Biochemist: The target is a predicted 3'-5' exonuclease PolB-like domain-containing protein from a Deltaproteobacteria bacterium.

Its sequence is: MKIFFFDIETVPTEQSLRDSGVIGAQILLDEAEIIKKLSLSAATARILCLGYAIEPQPDSPVEILQGEETEIIRSFWKLAADCHLFVGHNILDFDLRFIYQRSIIHQIKPSREIPFTRFRNNPIYDTMHEWSKWGREHASLDLLARALGIPSPKEGLDGSKVYPYYCAGKLPDICDYCKRDVETVRQVYRRLTFAKQSSQSLIV

The starting nanobody is: QLQLVESGGGLVQAGGSMRLSCAASRNSPVFMAGWHRQAPGKQRELVAKIIARYADYADSVKGRFTISRDNTKNTVYLQMNSLKVEDTAVYYCAAESIETLRGYWGQGTQVTVSS

Computed backbone of the complex, before any changes:
Amino acid sequence: MKIFFFDIETVPTEQSLRDSGVIGAQILLDEAEIIKKLSLSAATARILCLGYAIEPQPDSPVEILQGEETEIIRSFWKLAADCHLFVGHNILDFDLRFIYQRSIIHQIKPSREIPFTRFRNNPIYDTMHEWSKWGREHASLDLLARALGIPSPKEGLDGSKVYPYYCAGKLPDICDYCKRDVETVRQVYRRLTFAKQSSQSLIV
Amino acid sequence: QLQLVESGGGLVQAGGSMRLSCAASRNSPVFMAGWHRQAPGKQRELVAKIIARYADYADSVKGRFTISRDNTKNTVYLQMNSLKVEDTAVYYCAAESIETLRGYWGQGTQVTVSS
């Protein structure tokens, strides 16, 4: 059984920044709120980077896809072709849907069909929904990690800060944040599923 | 708390040049910044803004003023060339913090262009 853990970071497209008036406009607006809204839609934003790990290769390192969005998407579908389970935090409602929508925009055919079935955990295991048991509570990944005692830095990169970080020349930091989130998702998944826990992690 | 410290203002003759600097707190990076000015008896107006590599200018200063930034120094510059008496104003630096996503203003620096 191959398990694909992943997370994406997004930024507004240049065209959406122009269309919204964030660039090229004379009127001073609350650009931070506009940028935040633009970053949440595949119609106005693009994938900046994608972090992933594929099991059952034990302790597989978290990898980063970055650069041209079309190459990120093609690589995602190549890797996804023989995976059985897709795991992430809020991926049903954001990351995986975003990838499908950007694939349509670029006319890149998905390598397979992944049904977006709510109230199920296969082939999409969304750690946010599995924690809440599909209830109304939507715990952040950081909050959930802390509740489970998973070591994680408390400061994270809020999605609303991705474009500001990008503008400040901090792409390596964004990629490192993305990789940390994938590792956190992997640990959360193991706890939620009562997967084999290393006795070494319990020595302390 | 983002702190903005302006420098470089003063007196200059018409046709001259001047460079304004706006240093932001080293531990509070900014993602967008700009310069506004307020002449006596007038409302504050945007002069120039910069977001990433994109710079925008008021029509009255296009071709004469250049905004730039140095991310390693967390500093924004306004190079003002071919200065005119009507450029006389208090110039304010403004920037949005990455950490708070809020805008902050400097205290302003006087630029006086004499004929």

Structural biologist: All structures and binding outcomes here come from computed models of the complex, not from measurements.

Biochemist: What do the nanobody mutations Phe31 to Trp and Gly103 to Arg do?

Structural biologist: This mutant ranks far higher and becomes the reference for further mutations. In CDR1, Trp31 keeps phenylalanine's packing against target Ile35 and Pro164 and adds target Glu31, Ala32, Tyr163 and Cys167. In CDR3, where glycine has no stable partner, Arg103 forms a salt bridge with target Glu31 and hydrogen-bonds to the target's Leu29 backbone. Either the broader ring or the new charge could account for the gain.

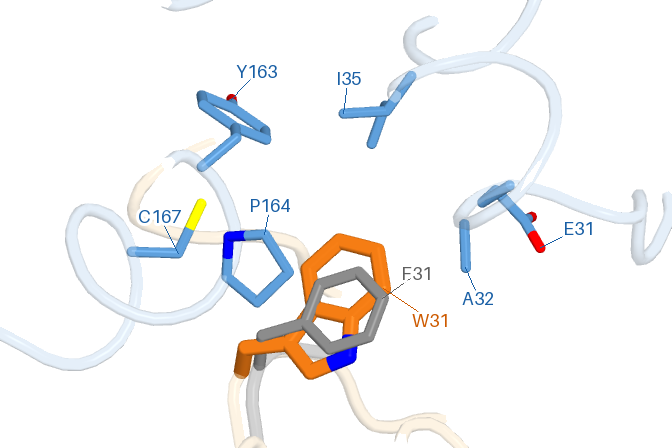
Phe31 to Trp, with the old side chain gray, the new one orange, and target Glu31, Ala32, Ile35, Tyr163, Pro164 and Cys167 blue. Here and below, any dashes link polar atoms that lie close in one sampled model; a bond that most other predictions lack is treated as absent in the text.

Biochemist: How about Ala52 to Arg with Glu99 to Tyr?

Structural biologist: Computed binding goes down sharply. The pose shifts, and CDR2 residue 52 trades packing on target Cys167 for a salt bridge with target Glu31. In CDR3, Tyr99 loses the backbone hydrogen bond to target Lys161 and only grazes target Glu14 and Arg18. The nanobody's Trp31 also loses some packing, so the new bridge seems poor compensation.

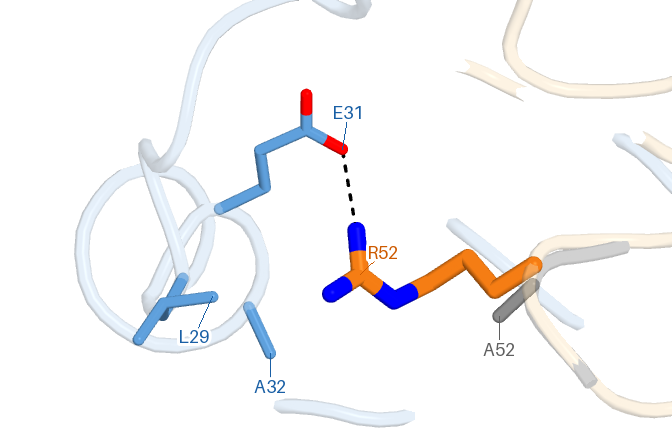
Ala52 to Arg near target Leu29, Glu31 and Ala32, with the old binder overlaid on the new pose.

Biochemist: And Tyr54 to Leu?

Structural biologist: It is a poorer predicted binder. This CDR2 residue still rests against target Glu14 and Ile23, but has no hydroxyl to hydrogen-bond with that glutamate. The nanobody's Arg103 also loses its bond to the target backbone, so the cause need not be local.

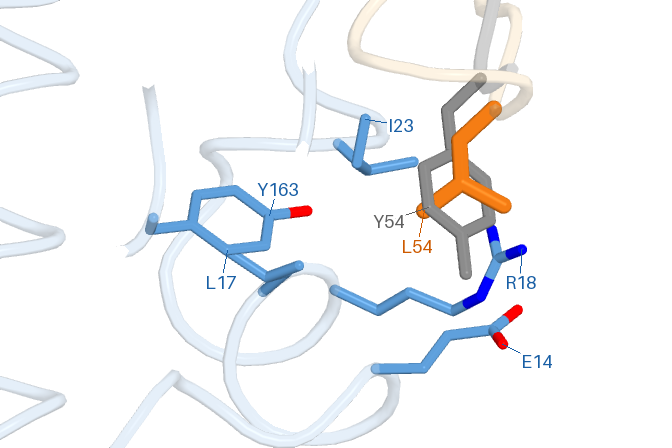
Tyr54 to Leu beside target Glu14, Leu17, Arg18 and Ile23.

Biochemist: What about Tyr54 to Asn?

Structural biologist: It ranks about level, and the reference keeps tyrosine. Asn54 touches target Ile23 but leaves target Glu14, so losing that hydrogen bond cannot alone explain the leucine result. New contacts, from nanobody Ile51 to target Val22 and nanobody Asp59 to target Gln26, may compensate here.

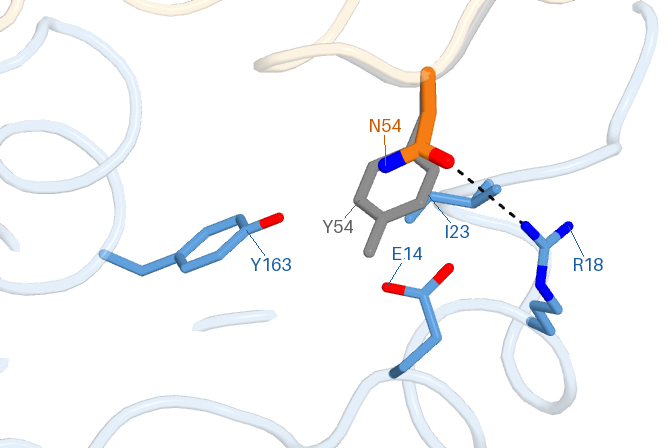
Tyr54 to Asn beside target Glu14, Arg18 and Ile23.

Biochemist: What happens with Ile98 to Ala?

Structural biologist: The mutant is predicted to bind more tightly and becomes the reference. In CDR3, alanine gives up target Ala168 but still packs against target Pro164 and Tyr165, while nanobody Ile51 gains target Val22. A short side chain may let the loop settle more comfortably against this helix.

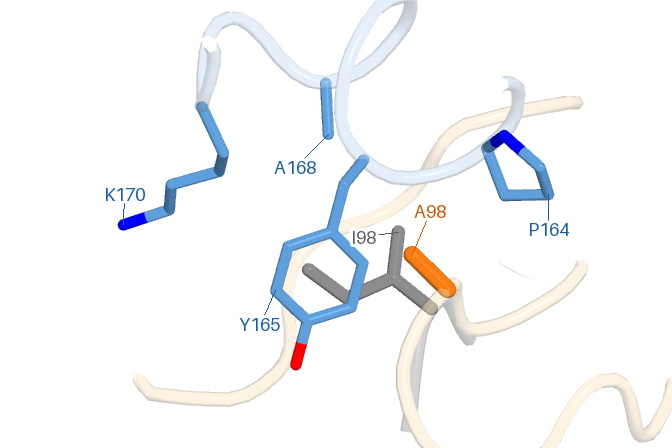
Ile98 to Ala facing target Pro164, Tyr165, Ala168 and Lys170.

Biochemist: And Tyr54 to Thr plus Ala98 to Lys?

Structural biologist: That ranks far lower. The pair removes the ring lying against target Glu14 and Ile23, and puts a long, charged chain where alanine meets target Pro164 and Tyr165. The prediction yields no reliable placement, so the new contacts are unknown.

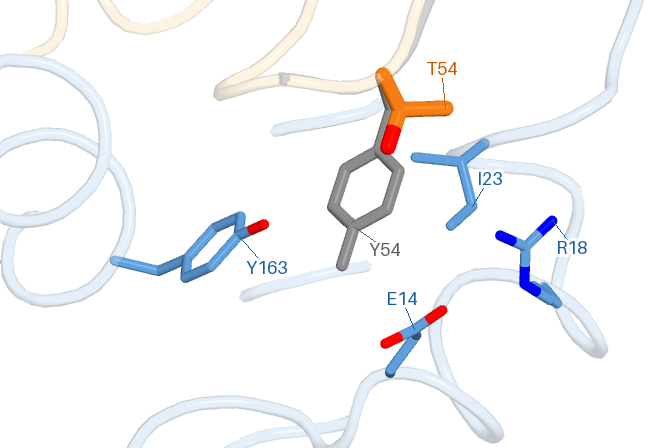
Tyr54 to Thr, overlaid on the earlier pose near target Glu14, Arg18 and Ile23.

Biochemist: How does Ala98 to Leu with Glu99 to Met fare?

Structural biologist: It is expected to hurt badly. Leu98 keeps alanine's partners and reaches target Lys170. Met99 retains the backbone bond to target Lys161 but stops packing against target Tyr165. Nanobody Trp31, Ile51 and Asp59 all lose contacts, which suggests that these CDR3 changes disturb the wider fit.

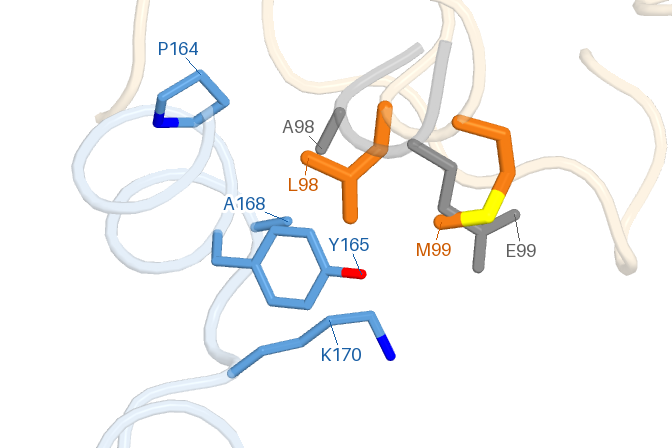
Ala98 to Leu and Glu99 to Met near target Pro164, Tyr165 and Lys170.

Biochemist: What about Trp31 to Met with Ala98 to Ile?

Structural biologist: This is a much poorer predicted binder. Met31 holds target Ile35, Pro164 and Cys167 but loses target Glu31, Ala32 and Tyr163, while Ile98 extends to target Ala168 and Lys170. A flexible chain probably replaces the broad ring poorly, although isoleucine already ranks below alanine at 98 and may share the blame.

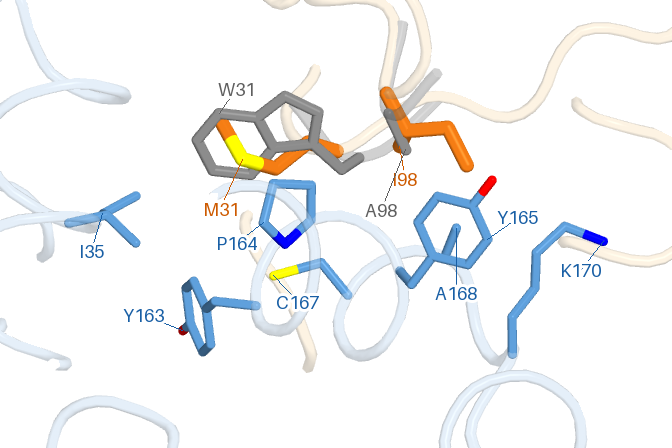
Trp31 to Met and Ala98 to Ile near target Ile35, Tyr163, Pro164 and Ala168.

Biochemist: And Lys49 to Gln?

Structural biologist: Computed binding falls steeply. In the reference, this CDR2 lysine hydrogen-bonds to the target's Val22 backbone and pairs with target Glu31. Neutral glutamine cannot form that salt bridge, which points to the charge as important, though the mutant's pose is too uncertain to inspect.

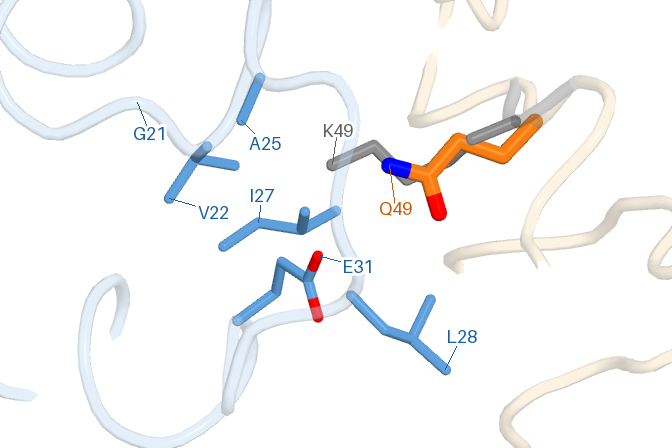
Lys49 to Gln, overlaid on the earlier pose near target Val22, Ile27 and Glu31.

Biochemist: What comes of Tyr54 to Val with Asp56 to Gln?

Structural biologist: The mutant is predicted to bind far more weakly. Val54 meets target Leu17 and Arg18 instead of Glu14 and Ile23. Nearby in CDR2, Gln56 still touches target Gly24 but lacks aspartate's hydrogen bond to its backbone. Contacts with target Gln26 and Ile27 also go, suggesting a looser hold on that loop.

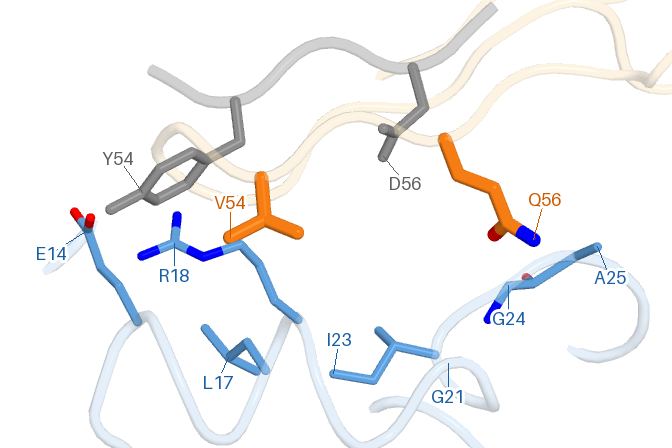
Tyr54 to Val and Asp56 to Gln near target Glu14, Leu17, Arg18, Ile23 and Gly24.

Biochemist: How about Ile51 to Leu?

Structural biologist: Predicted binding is essentially unchanged, so isoleucine stays. This CDR2 side chain switches from target Val22 to Tyr163 and Cys167, while nanobody Trp31 loses target Tyr163. It looks like an even exchange of hydrophobic packing.

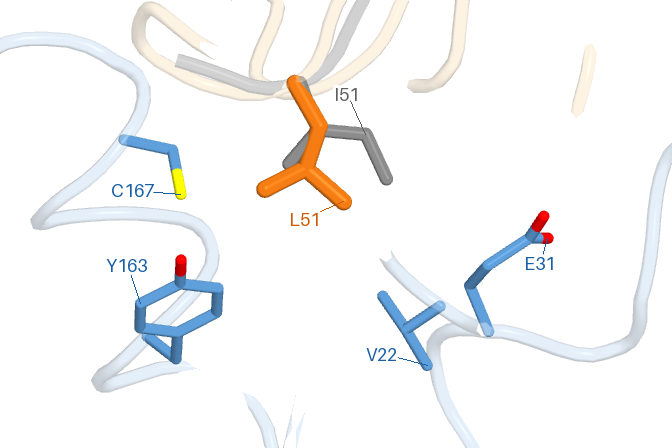
Ile51 to Leu among target Val22, Glu31, Tyr163 and Cys167.

Biochemist: And Asp56 to Val with Arg103 to Tyr?

Structural biologist: It ranks lower. Val56 lies against target Gly24 and Ile27 but cannot make aspartate's hydrogen bond. Tyr103 finds no lasting partner, giving up arginine's salt bridge to target Glu31 and its packing on target Leu28. New hydrogen bonds elsewhere, to target Tyr165 and Cys167, apparently fall short of covering the loss.

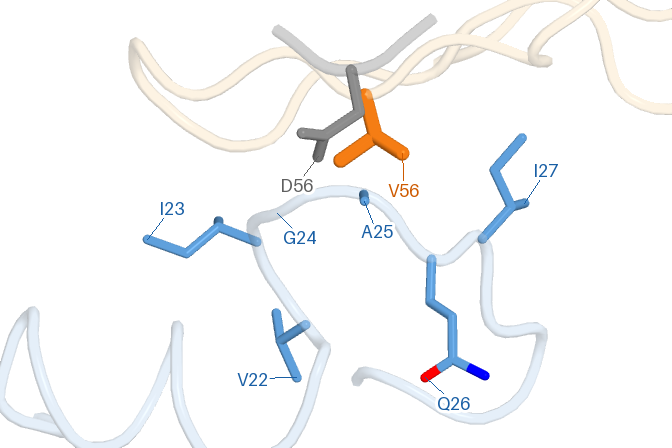
Asp56 to Val beside target Gly24, Gln26 and Ile27.

Biochemist: What about Asp56 to Ile with Arg103 to Gly?

Structural biologist: That pair is expected to hurt greatly. Ile56 leaves target Gly24 for Ile23, and Gly103 has no side chain to reach target Leu28 or Glu31. Nanobody Trp31 also loses target Glu31 and Ala32, which may help explain the size of the drop.

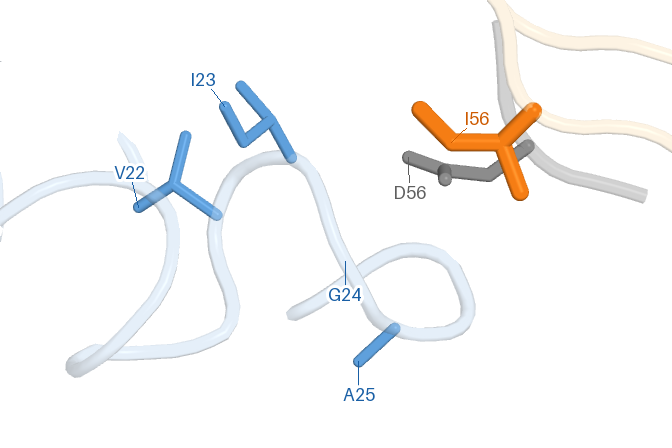
Asp56 to Ile beside target Val22, Ile23, Gly24 and Ala25.

Biochemist: How does Asp56 to Tyr with Glu99 to Asp compare?

Structural biologist: It ranks about the same, and the reference stands. Tyr56 swaps the bond to target Gly24 for packing on target Gln26. Asp99 keeps the backbone bond to target Lys161 and hydrogen-bonds to target Tyr165 in place of packing against it. The nanobody's Asp56 thus seems replaceable, at least in this pairing.

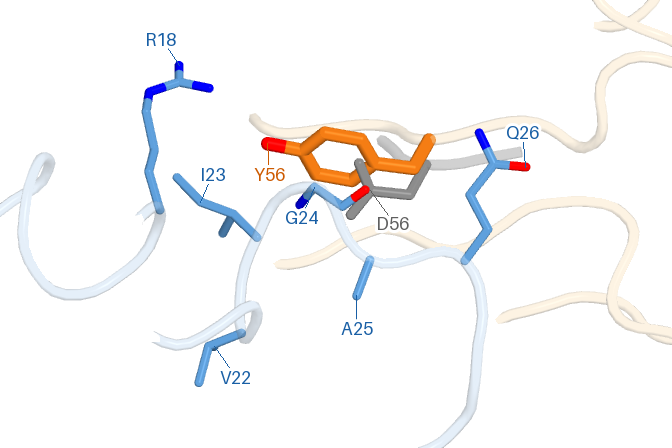
Asp56 to Tyr near target Ile23, Gly24 and Gln26.

Biochemist: And Asp56 to Ile with Ala98 to Trp?

Structural biologist: Computed binding goes down a long way. Ile56 loses the hydrogen bond and merely brushes target Gly24. Trp98 adds target Ala168 and Lys170 to alanine's partners, but nanobody Trp31, Asp59 and Arg103 shed contacts. This fits a preference for a small residue at 98, without isolating it.

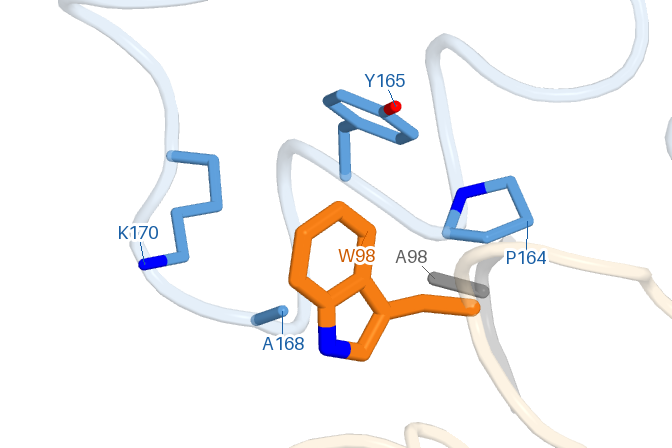
Ala98 to Trp facing target Pro164, Tyr165, Ala168 and Lys170.

Biochemist: What do Ala52 to Gly and Arg53 to Asp do?

Structural biologist: They give a better predicted binder, which becomes the reference. In CDR2, Gly52 only skims target Cys167, where alanine packs, and Asp53 loses arginine's salt bridge to target Glu14 without finding another steady partner. The contacts do not explain this gain.

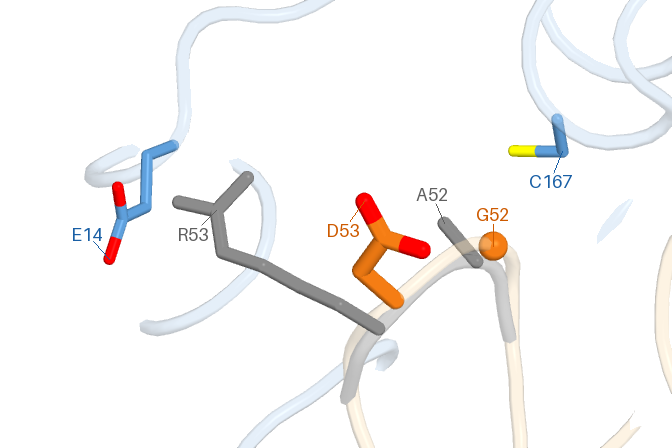
Ala52 to Gly and Arg53 to Asp with target Glu14 and Cys167.

Biochemist: How about Met32 to Leu with Tyr54 to Leu?

Structural biologist: The ranking hardly moves, and neither is kept. In CDR1, Leu32 packs against target Glu31 as methionine does. Leu54 keeps tyrosine's packing on target Glu14 and Ile23, minus the hydrogen bond. Since Leu54 alone ranks lower in an earlier background, its effect seems to depend on the surrounding sequence.

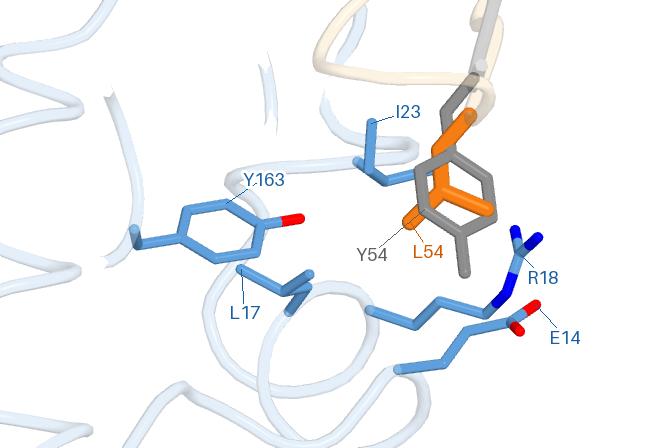
Tyr54 to Leu near target Glu14, Ile23 and Tyr163.

Biochemist: And Trp31 to Val with Met32 to Lys?

Structural biologist: This mutant is predicted to bind much more weakly. Lys32 turns packing on target Glu31 into a salt bridge, but Val31 retains only target Pro164 and Cys167. The hydrogen bonding of nanobody Lys49 also moves along the target backbone, from Val22 and Ile27 to Gln26. The lost ring is a plausible cause, though the added lysine may contribute.

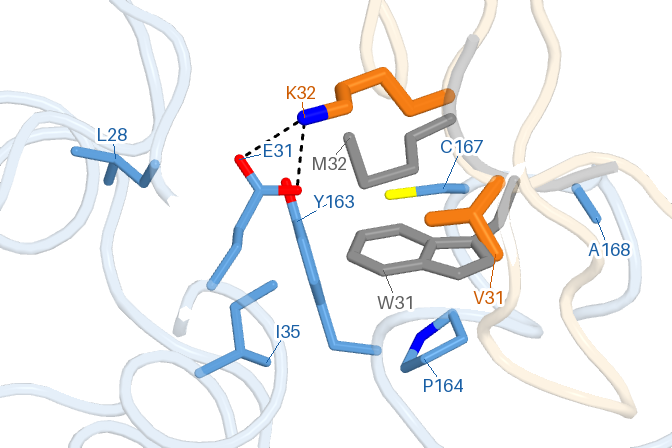
Trp31 to Val and Met32 to Lys near target Glu31, Ile35, Pro164 and Cys167.

Biochemist: Which design ranks highest overall?

Structural biologist: The one carrying Phe31 to Trp, Ala52 to Gly, Arg53 to Asp, Ile98 to Ala and Gly103 to Arg. It ranks far above the start, and its interface is confidently predicted.

Its sequence is: QLQLVESGGGLVQAGGSMRLSCAASRNSPVWMAGWHRQAPGKQRELVAKIIGDYADYADSVKGRFTISRDNTKNTVYLQMNSLKVEDTAVYYCAAESAETLRRYWGQGTQVTVSS

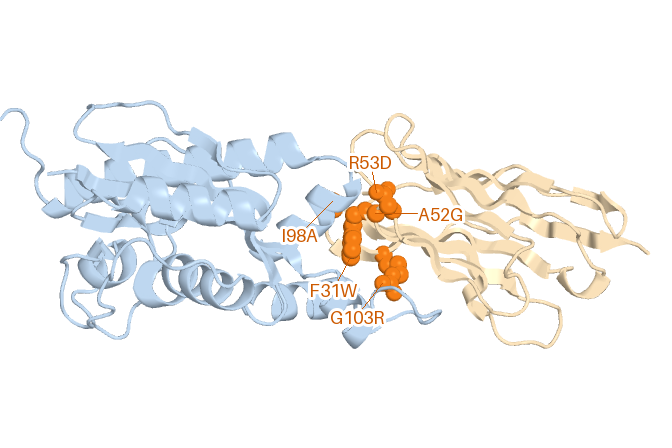
The final complex, with the target pale blue, the nanobody pale orange and side chains that differ from the start as orange spheres.

Biochemist: So what does this target want from a binder?

Structural biologist: The predictions favor positive side chains at nanobody positions 49 and 103, each pairing with target Glu31 and hydrogen-bonding to the backbone of the adjacent target loop. They also favor a broad aromatic at nanobody position 31, spanning the helices that carry target Ile35 and Pro164, and a small residue at 98, against target Pro164 and Tyr165. Single mutations support nanobody Lys49 and Ala98, whereas the case for Trp31, Arg103 and the Gly52 and Asp53 combination rests on paired changes.

Around that core, the favored nanobody keeps Tyr54 against target Glu14 and Ile23, Asp56 on target Gly24, and an acidic residue at 99 beside target Lys161 and Tyr165. Its positions 32, 51, 54 and 56 accept some substitutions, depending on context. The predictions argue against neutralizing the binder's Lys49, shrinking Trp31, replacing Arg103 or enlarging Ala98, and against counting on an extra salt bridge when the existing packing is lost.